Client: The target is Ribonuclease VapC, from Bacteria.
Target sequence: MTIALRYLLDTNILSDLVRQPQGPVASHITRVGEETICTSIIVAAELRFGAVKSGSSKLADRMDLILSAIEILPLEIGADREYGKLRHYLARKGIPIGPNDMLIAAHALDTDLIMVTANLREFTRVPGLKVENWLVE
Starting binder: SKEELIKRIKSLIAFVAGNKEEYPPFDLEELGLKPSLPPKLNFTMELLAILDDSDSPKLEEKFEKAKKRIKEYYEKKLKEKEQ

Here is the predicted structure of the unmutated complex.
């Protein structure tokens, strides 16, 4: 029996999970079931960059363990259409969000997943995107 | 020794995270966890939390309890694959 993915976890959410393996993000994962969560290849790339930038081999090893145990979705055809529409919309409204954040949002829209992030201000600007913050109860 | 216990915890973390090539197995043959089984994030996070509190006088007790639960989970999964 296959359980459908429901949640795409953002960089700041996974960073908290790495720092606090029994913190609020871990509690939310237990609540929804780890089989329902994933992240984007863009998020994984950001996390890998952060680990390299830190210069900490301990952080890099820990990040690698977490990323090995979570499903990482590739960025596929469909996300390009969502990105184009999103970027045009945000530019016309004069409310830009970060370039990687636009790709992550397009990825979540294309896969019809709930975006889990602490950055509610930016991601609620994305039309049609369901957003949750797992750093709170 | 504490150093040896930490190595055993790290080895089990690598297994349950699905990153077996990074950490040689210490306990895996003893536990019968040789078959390729899917990674399990909850066990990864639990063992990392145990490792984060490695100065605890209950370190070995926590590890043995986690090992037992992990063994039971994967034994059940192996039985499901046979069917």
């Amino acid at each position: 029996m296959t359980i459908a993915l429901r949640y795409l976890l953002d960089t700041n959410i996974l960073s908290d999970l790495v720092r606090q393996p029994q913190g609020p993000v871990a509690s939310h994962i237990t609540r929804v079931g780890e089989e329902t969560i994933c992240t984007s290849i863009i998020v994984a790339a950001e996390l890998r960059f952060g680990a390299v930038k830190s210069g900490s081999s301990k952080l890099a090893d820990r990040m690698d363990l977490i990323l090995s145990a979570i499903e990482i979705l590739p960025l596929e055809i469909g996300a390009d259409r969502e990105y184009g529409k999103l970027r045009h919309y945000l530019a016309r409204k004069g409310i830009p969000i970060g370039p990687n954040d636009m790709l992550i949002a397009a990825h979540a829209l294309d896969t019809d997943l709930i975006m889990v992030t602490a950055n509610l201000r930016e991601f609620t600007r994305v039309p049609g995107l369901k957003v949750e913050n797992w750093l709170v109860e | 020794s504490k150093e040896e216990l930490i190595k055993r915890i790290k080895s089990l973390i690598a297994f349950v995270a699905g990153n077996k090539e990074e950490y040689p197995p210490f306990d895996l043959e003893e536990l019968g966890l040789k078959p390729s089984l899917p990674p399990k994030l909850n066990f990864t996070m639990e063992l990392l939390a145990i490792l984060d509190d490695s100065d605890s006088p209950k370190l070995e007790e926590k590890f043995e309890k986690a090992k037992k639960r992990i063994k039971e989970y994967y034994e059940k999964k192996l039985k499901e694959k046979e069917q």

Consultant: Every structure and every binding effect discussed here is computed, not measured.

Client: The first round combines K40P, L48D and D52S. In the binder, Lys40 sits in a loop, packing on the target's Glu34 and forming a salt bridge with it. Leu48, in helix 2, packs on the target's Pro21, Arg62 and Ile66, and Asp52, in the same helix, pairs with Arg62. Is binding better after these changes, or not?

Consultant: Not better: it is predicted to be far worse, so the baseline stays. The model no longer places these residues confidently, so there are no new contacts to read. Perhaps an acid at 48 is poorly matched to a largely greasy patch, but the three effects can't be separated.

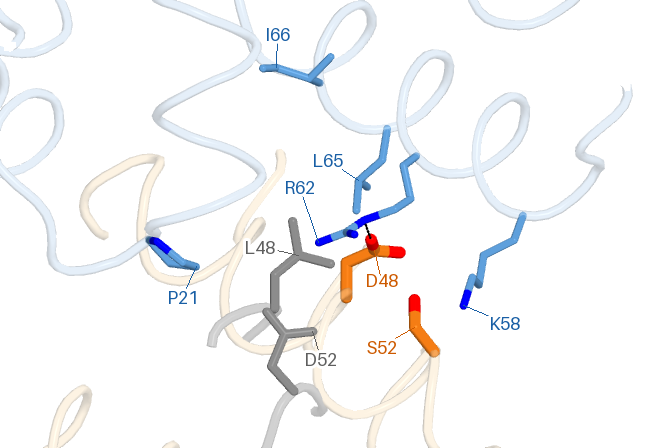
Close-up of L48D and D52S, old side chains gray, new ones orange, and target residues including Pro21, Arg62 and Ile66 blue. Here and below, any dashes link polar atoms that lie close in one sampled model; the text follows the consensus of the predictions, so the two can differ.

Client: Next is A14G. Ala14 lies in helix 1 and only grazes the target's Leu65. Where does this variant stand relative to the baseline in binding the target?

Consultant: Behind it, by prediction, so Ala14 stays. Gly14 still only grazes Leu65. Nearby, the binder's Asn19 gains hydrogen bonds to Ser68 and the backbone of Asp64, but Ala17 loses its backbone hydrogen bond with Ala69, and Glu22 now sits near a second acid, Asp61. A likely reason is that glycine makes the helix more flexible.

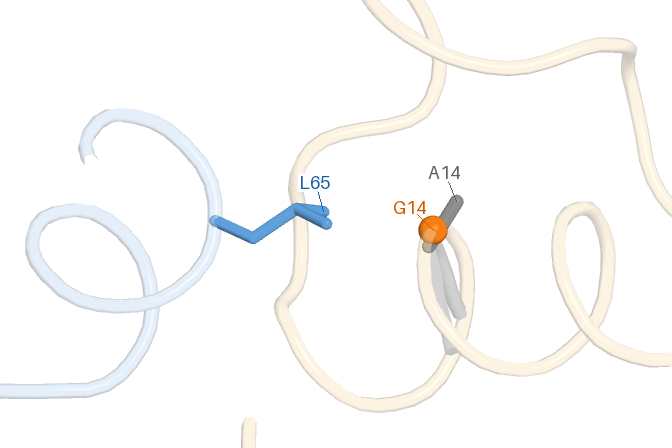
Close-up of A14G, with the target's Leu65.

Client: Now L48M, on its own. Leu48 packs on the target's Pro21, Arg62 and Ile66. What is the effect on how well the binder recognises the target?

Consultant: Predicted recognition looks essentially the same, and the baseline keeps Leu48. Met48 holds all three contacts and adds Leu65, while neighbouring Ala49 loses its packing on Pro21. Both side chains are greasy and similar in size, which probably explains the small effect.

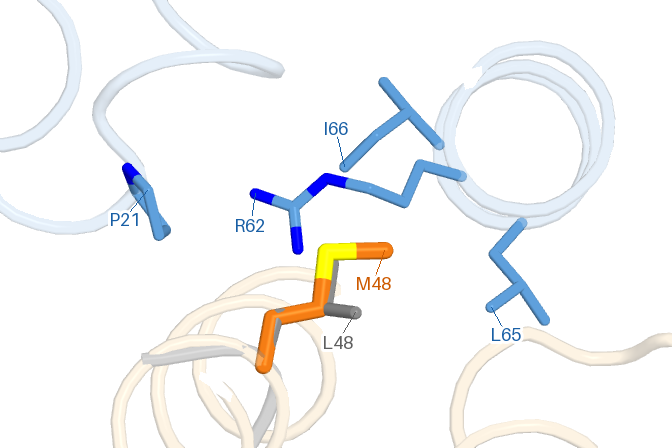
Close-up of L48M, with the target's Pro21, Arg62, Leu65 and Ile66.

Client: The next round joins L48M to E22L and M45L. Glu22 is a loop residue close to the target's Asp64, a like charge. Met45, in helix 2, packs on Leu17, Pro21 and Ile66. Does the set improve the affinity of this binder for the target?

Consultant: Yes, predicted affinity improves by a large margin, and all three changes carry forward into a new baseline. Leu22 packs on the target's Asp61 and Leu65, Leu45 keeps the contacts of Met45, and Met48 again adds Leu65. Asn19 also gains a hydrogen bond to Ser68. Since L48M alone changes little, the gain probably needs E22L, M45L or the combination. Removing the clash of like charges at 22 is a plausible contributor.

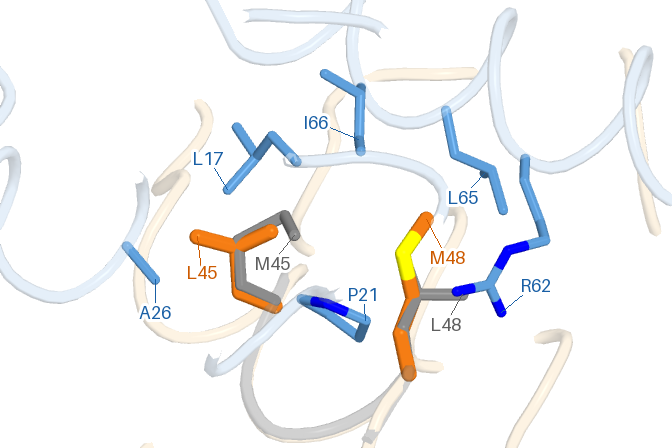
Close-up of M45L and L48M, with target residues including Leu17, Pro21, Leu65 and Ile66.

Client: On that baseline come A17T, Y23K and D52N. Ala17, in helix 1, packs on the target's Leu65 and shares a backbone hydrogen bond with Ala69. Tyr23, in the loop, grazes Asp61 and Leu65. Asp52 holds its salt bridge with Arg62. Does this give the target a stronger partner than the baseline?

Consultant: No, a much weaker one by prediction, and the baseline stands. Thr17 packs on Ser68 and Ala69 instead, Lys23 finds no steady contact, and Asn52 hydrogen-bonds to Arg62 and to the backbone of Val18. Asn19 loses its hydrogen bonds to Asp64 and Ser68. Giving up the charge pairing at 52 may hurt, but the changes came together, so no single one can be blamed.

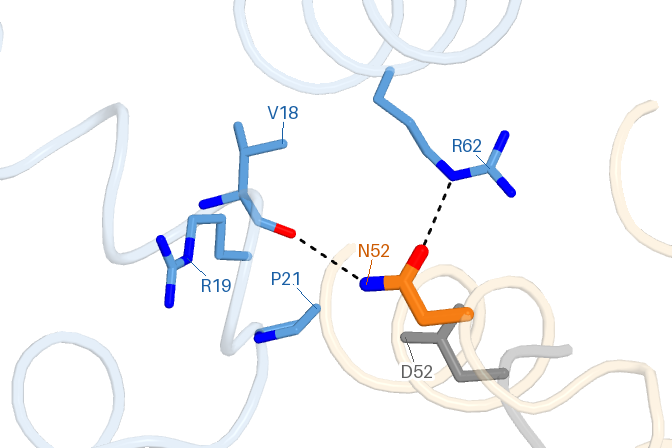
Close-up of D52N, with the target's Val18, Arg19, Pro21 and Arg62.

Client: Another triple: A17M, Y23H and P39I. Ala17 and Tyr23 have the contacts just described, and Pro39, in the loop before helix 2, brushes the target's Ser68 and Ala69. Is binding better after it, or not?

Consultant: Not better. It's predicted to be far worse, and the baseline is unchanged. Met17 packs on Leu65, Ser68 and Ala69, and Ile39 packs on Ala69, but His23 has no steady contact. Leu22 loses its packing on Asp61 and Leu65, and Asn19 its hydrogen bond to Ser68. The larger side chain at 17 may disturb its neighbours, though the round cannot isolate that.

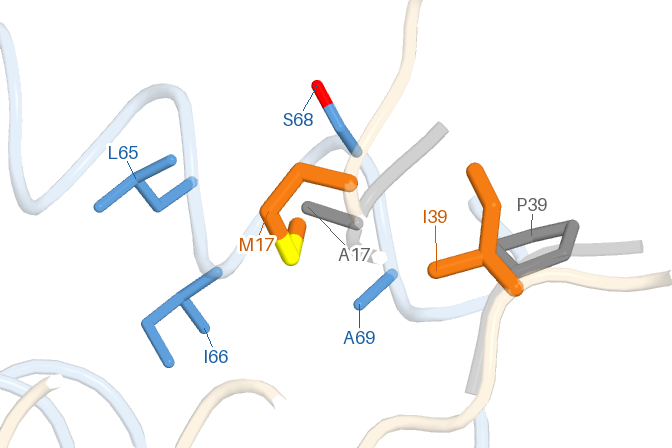
Close-up of A17M and P39I, with the target's Leu65, Ile66, Ser68 and Ala69.

Client: K40N comes alone. Lys40 packs on the target's Glu34 and forms a salt bridge with it. Where does the variant stand relative to the baseline?

Consultant: Level with it in predicted binding, so Lys40 stays. Asn40 only grazes Glu34, and the salt bridge is gone. The contacts alone would suggest a loss, so they don't explain this result.

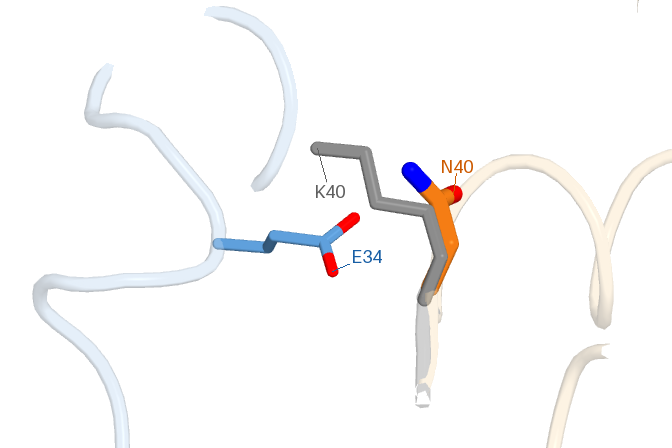
Close-up of K40N, with the target's Glu34.

Client: Then A49G. Ala49, in helix 2, packs on the target's Gln22. How does this change affect recognition?

Consultant: Predicted recognition suffers, and the baseline keeps Ala49. Gly49 merely skims Pro21 and Gln22, although Leu45 gains a backbone hydrogen bond to Gln22. The likely cost is a small contact surface given up and a more flexible helix.

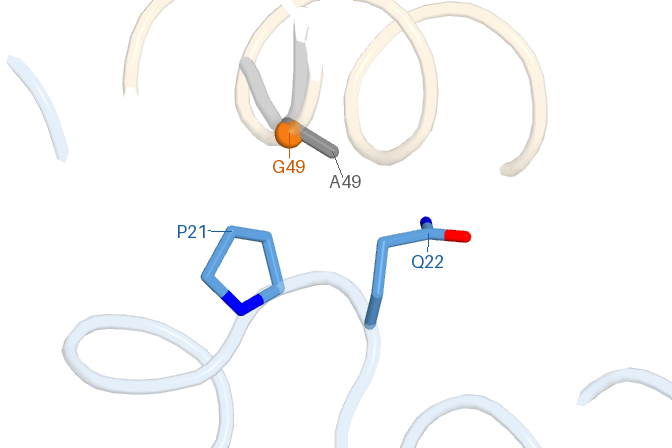
Close-up of A49G, with the target's Pro21 and Gln22.

Client: The next round combines L22Q, L41F and M48L. Leu22 packs on the target's Asp61 and Leu65. Leu41, at the start of helix 2, packs on Ile29, Glu34, Ala69 and Ile70, and its backbone hydrogen-bonds to Glu34. Met48 packs on Pro21, Arg62, Leu65 and Ile66. Does the affinity improve?

Consultant: No, predicted affinity drops sharply, and none of the three is kept. Gln22 keeps its packing and adds a hydrogen bond to the backbone of Asp61. Phe41 keeps its backbone bond and also reaches Leu17, Ile37 and Ile66. Leu48 loses Leu65, and Leu45 loses Ile66. More contacts don't mean better binding here; the bulk of Phe41 may crowd the pocket, but the round doesn't isolate it.

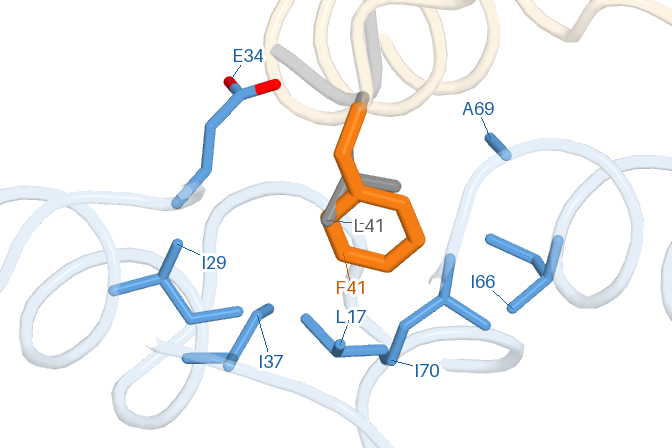
Close-up of L41F, with target residues including Ile29, Glu34, Ile66, Ala69 and Ile70.

Client: S54A is next. Ser54 is in a loop, with no steady contact with the target. Does the change give the target a stronger partner?

Consultant: No, an equivalent one by prediction, and the baseline keeps Ser54. Ala54 has no steady contact either, which fits a small change away from the interface.

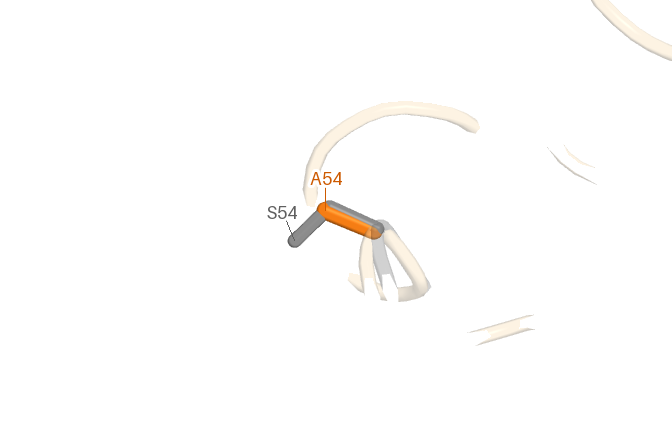
Close-up of S54A, with no target residue near enough to be drawn.

Client: Back to position 40, with K40V. Lys40 still has its packing and salt bridge with the target's Glu34. Is binding better after the change, or not?

Consultant: Not better; the prediction is worse, and Lys40 remains. Val40 only grazes Glu34, while Pro39 now packs on Ala69. Asn40 also loses the salt bridge without a predicted penalty, so the trouble may be less the missing charge than a greasy side chain beside an acid.

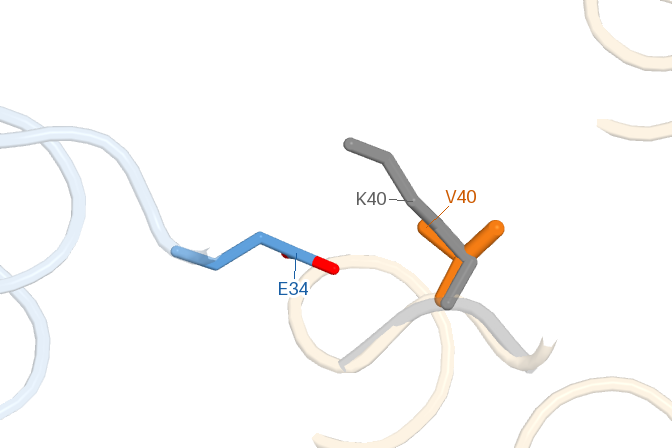
Close-up of K40V, with the target's Glu34.

Client: Now I13L, G18S and L41Q together. Ile13, in helix 1, packs on the target's Leu65. Gly18, in the loop, just touches Ser68. Leu41 has the greasy contacts and backbone hydrogen bond given earlier. Where does this variant stand?

Consultant: Far behind the baseline in predicted binding, so nothing carries over. The model gives no reliable placement for the three new residues. A polar Gln41 may sit poorly among greasy neighbours, but the shared result can't prove it.

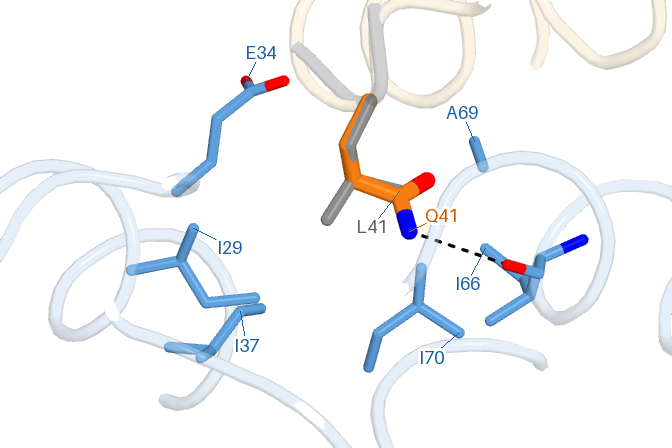
Close-up of L41Q, with target residues including Ile29, Glu34, Ala69 and Ile70.

Client: S36D follows. Ser36 is a loop residue with no steady contact with the target. What does the change do to recognition?

Consultant: Predicted recognition improves, and S36D joins the baseline. Asp36 itself makes no steady contact. Elsewhere, Tyr23 gains a hydrogen bond to the target's Asp61, and Pro39 packs on Ala69. Any benefit is therefore probably indirect, and the contacts don't show how it arises.

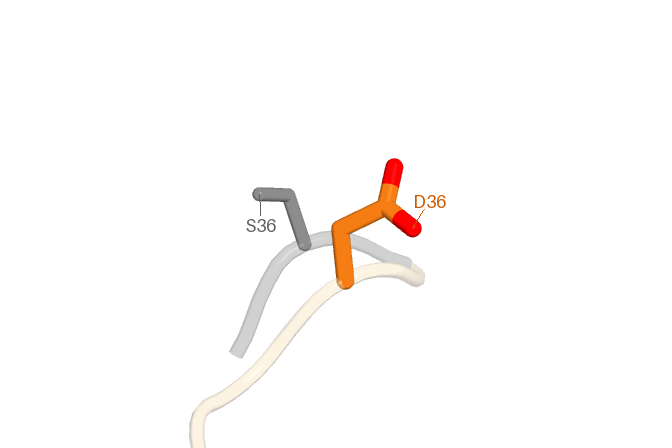
Close-up of S36D, with no target residue near enough to be drawn.

Client: Position 14 returns with A14N. Ala14 still only grazes the target's Leu65. Does this improve the affinity?

Consultant: No, predicted affinity drops, and Ala14 stays. Asn14 touches Leu65 just as lightly. Thr44 now packs on Leu65, but Tyr23 loses its hydrogen bond to Asp61. Asparagine generally suits a helix less well than alanine, which may be the reason.

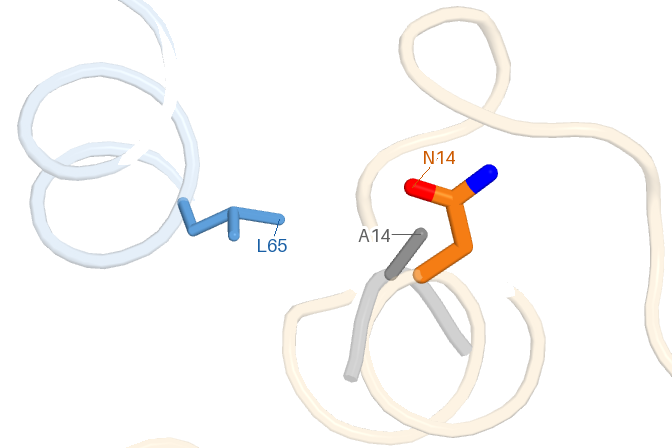
Close-up of A14N, with the target's Leu65.

Client: Next, N19G. Asn19, in the loop after helix 1, hydrogen-bonds to the target's Asp64 and Ser68 and packs on Leu65. Does the variant make a stronger partner?

Consultant: No, a far weaker one by prediction, and Asn19 is retained. Gly19 has no steady contact. Leu22 loses Asp61, and so does Tyr23, though Thr44 gains packing on Leu65. The likely reason is plain: glycine has no side chain to replace those polar contacts.

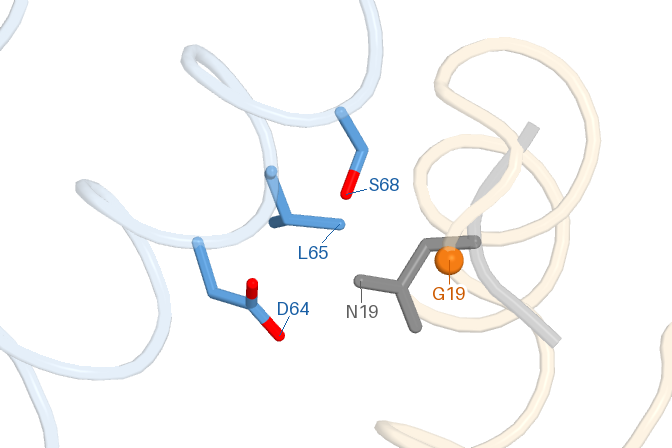
Close-up of N19G, with the target's Asp64, Leu65 and Ser68.

Client: L41H tests position 41 alone. Leu41 packs on the target's Ile29, Glu34, Ala69 and Ile70, with its backbone bonded to Glu34. Is binding better, or not?

Consultant: Not better. It's predicted to be far worse, and Leu41 stays. His41 keeps the backbone hydrogen bond and the packing on Glu34 and Ala69, but loses Ile29 and Ile70. Leu45 also loses Ile66. A more polar ring is probably a poor match for this greasy pocket.

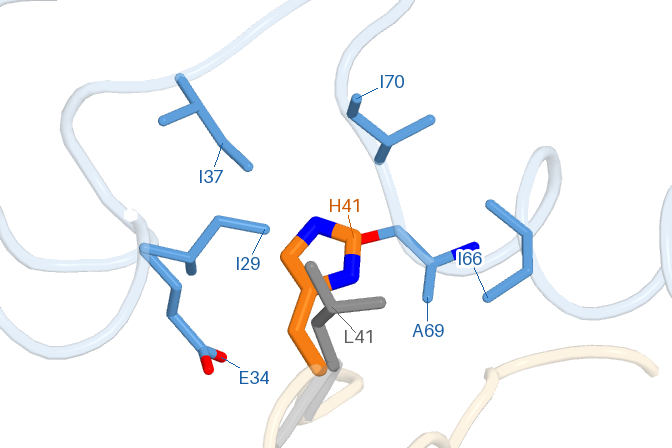
Close-up of L41H, with target residues including Ile29, Glu34, Ala69 and Ile70.

Client: One more combination: Y23Q, K40R and L41Q. Tyr23 hydrogen-bonds to the target's Asp61, Lys40 pairs with Glu34, and Leu41 has the contacts just listed. Where does it stand relative to the baseline?

Consultant: Far behind in predicted binding, so the baseline holds. Gln23 has no steady contact, while Arg40 keeps both the packing and the salt bridge. Gln41 keeps its backbone bond and adds hydrogen bonds to the backbone of Ile66 and Ala69, but loses Ile29 and Ile70. Those new bonds may not repay the lost greasy packing, though the Tyr23 change could also contribute.

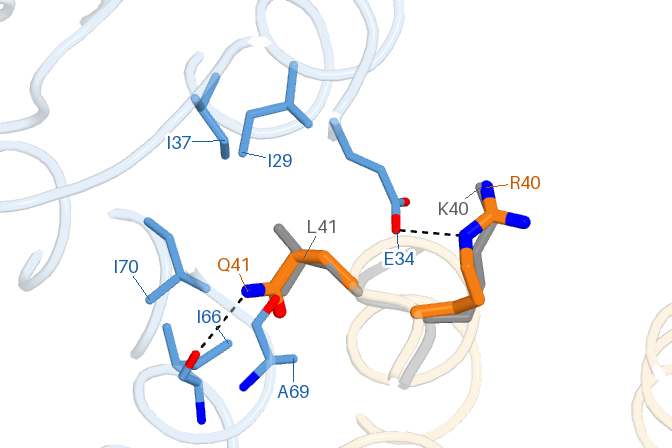
Close-up of K40R and L41Q, with target residues including Glu34, Ile66, Ala69 and Ile70.

Client: Which design ends up best?

Consultant: The one carrying E22L, M45L, L48M and S36D, predicted to bind far better than the start.
Final binder: SKEELIKRIKSLIAFVAGNKELYPPFDLEELGLKPDLPPKLNFTLELMAILDDSDSPKLEEKFEKAKKRIKEYYEKKLKEKEQ

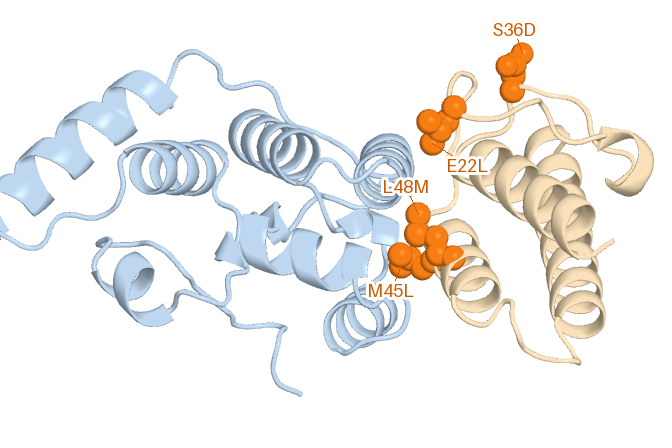
The whole final complex, target pale blue and binder pale orange, with the side chains that differ from the start as orange spheres.

Client: So what does this target want from a binder?

Consultant: The predictions favor a greasy core with polar contacts around it. Position 41 wants leucine, facing Ile29, Ala69 and Ile70: histidine alone is costly, and glutamine and phenylalanine appear only in losing combinations. Positions 45 and 48 suit medium-sized greasy side chains against Pro21 and Ile66, with Leu48 and Met48 nearly interchangeable when tested alone. Position 22 seems better greasy than acidic, because Asp61 and Asp64 lie close by, though that gain came with other changes.

Asn19 is the clearest polar requirement, serving Asp64 and Ser68. Position 40, beside Glu34, accepts lysine or asparagine but not valine. Asp52 opposite Arg62 looks worth keeping, as do Ala17 and Tyr23, but their replacements were never tested alone. Alanine is favored at 14 and 49, where glycine lowers predicted binding, as does asparagine at 14. Above all, avoid polar side chains in the greasy pocket and extra acids near Asp61 and Asp64, and don't count on added contacts alone to strengthen binding.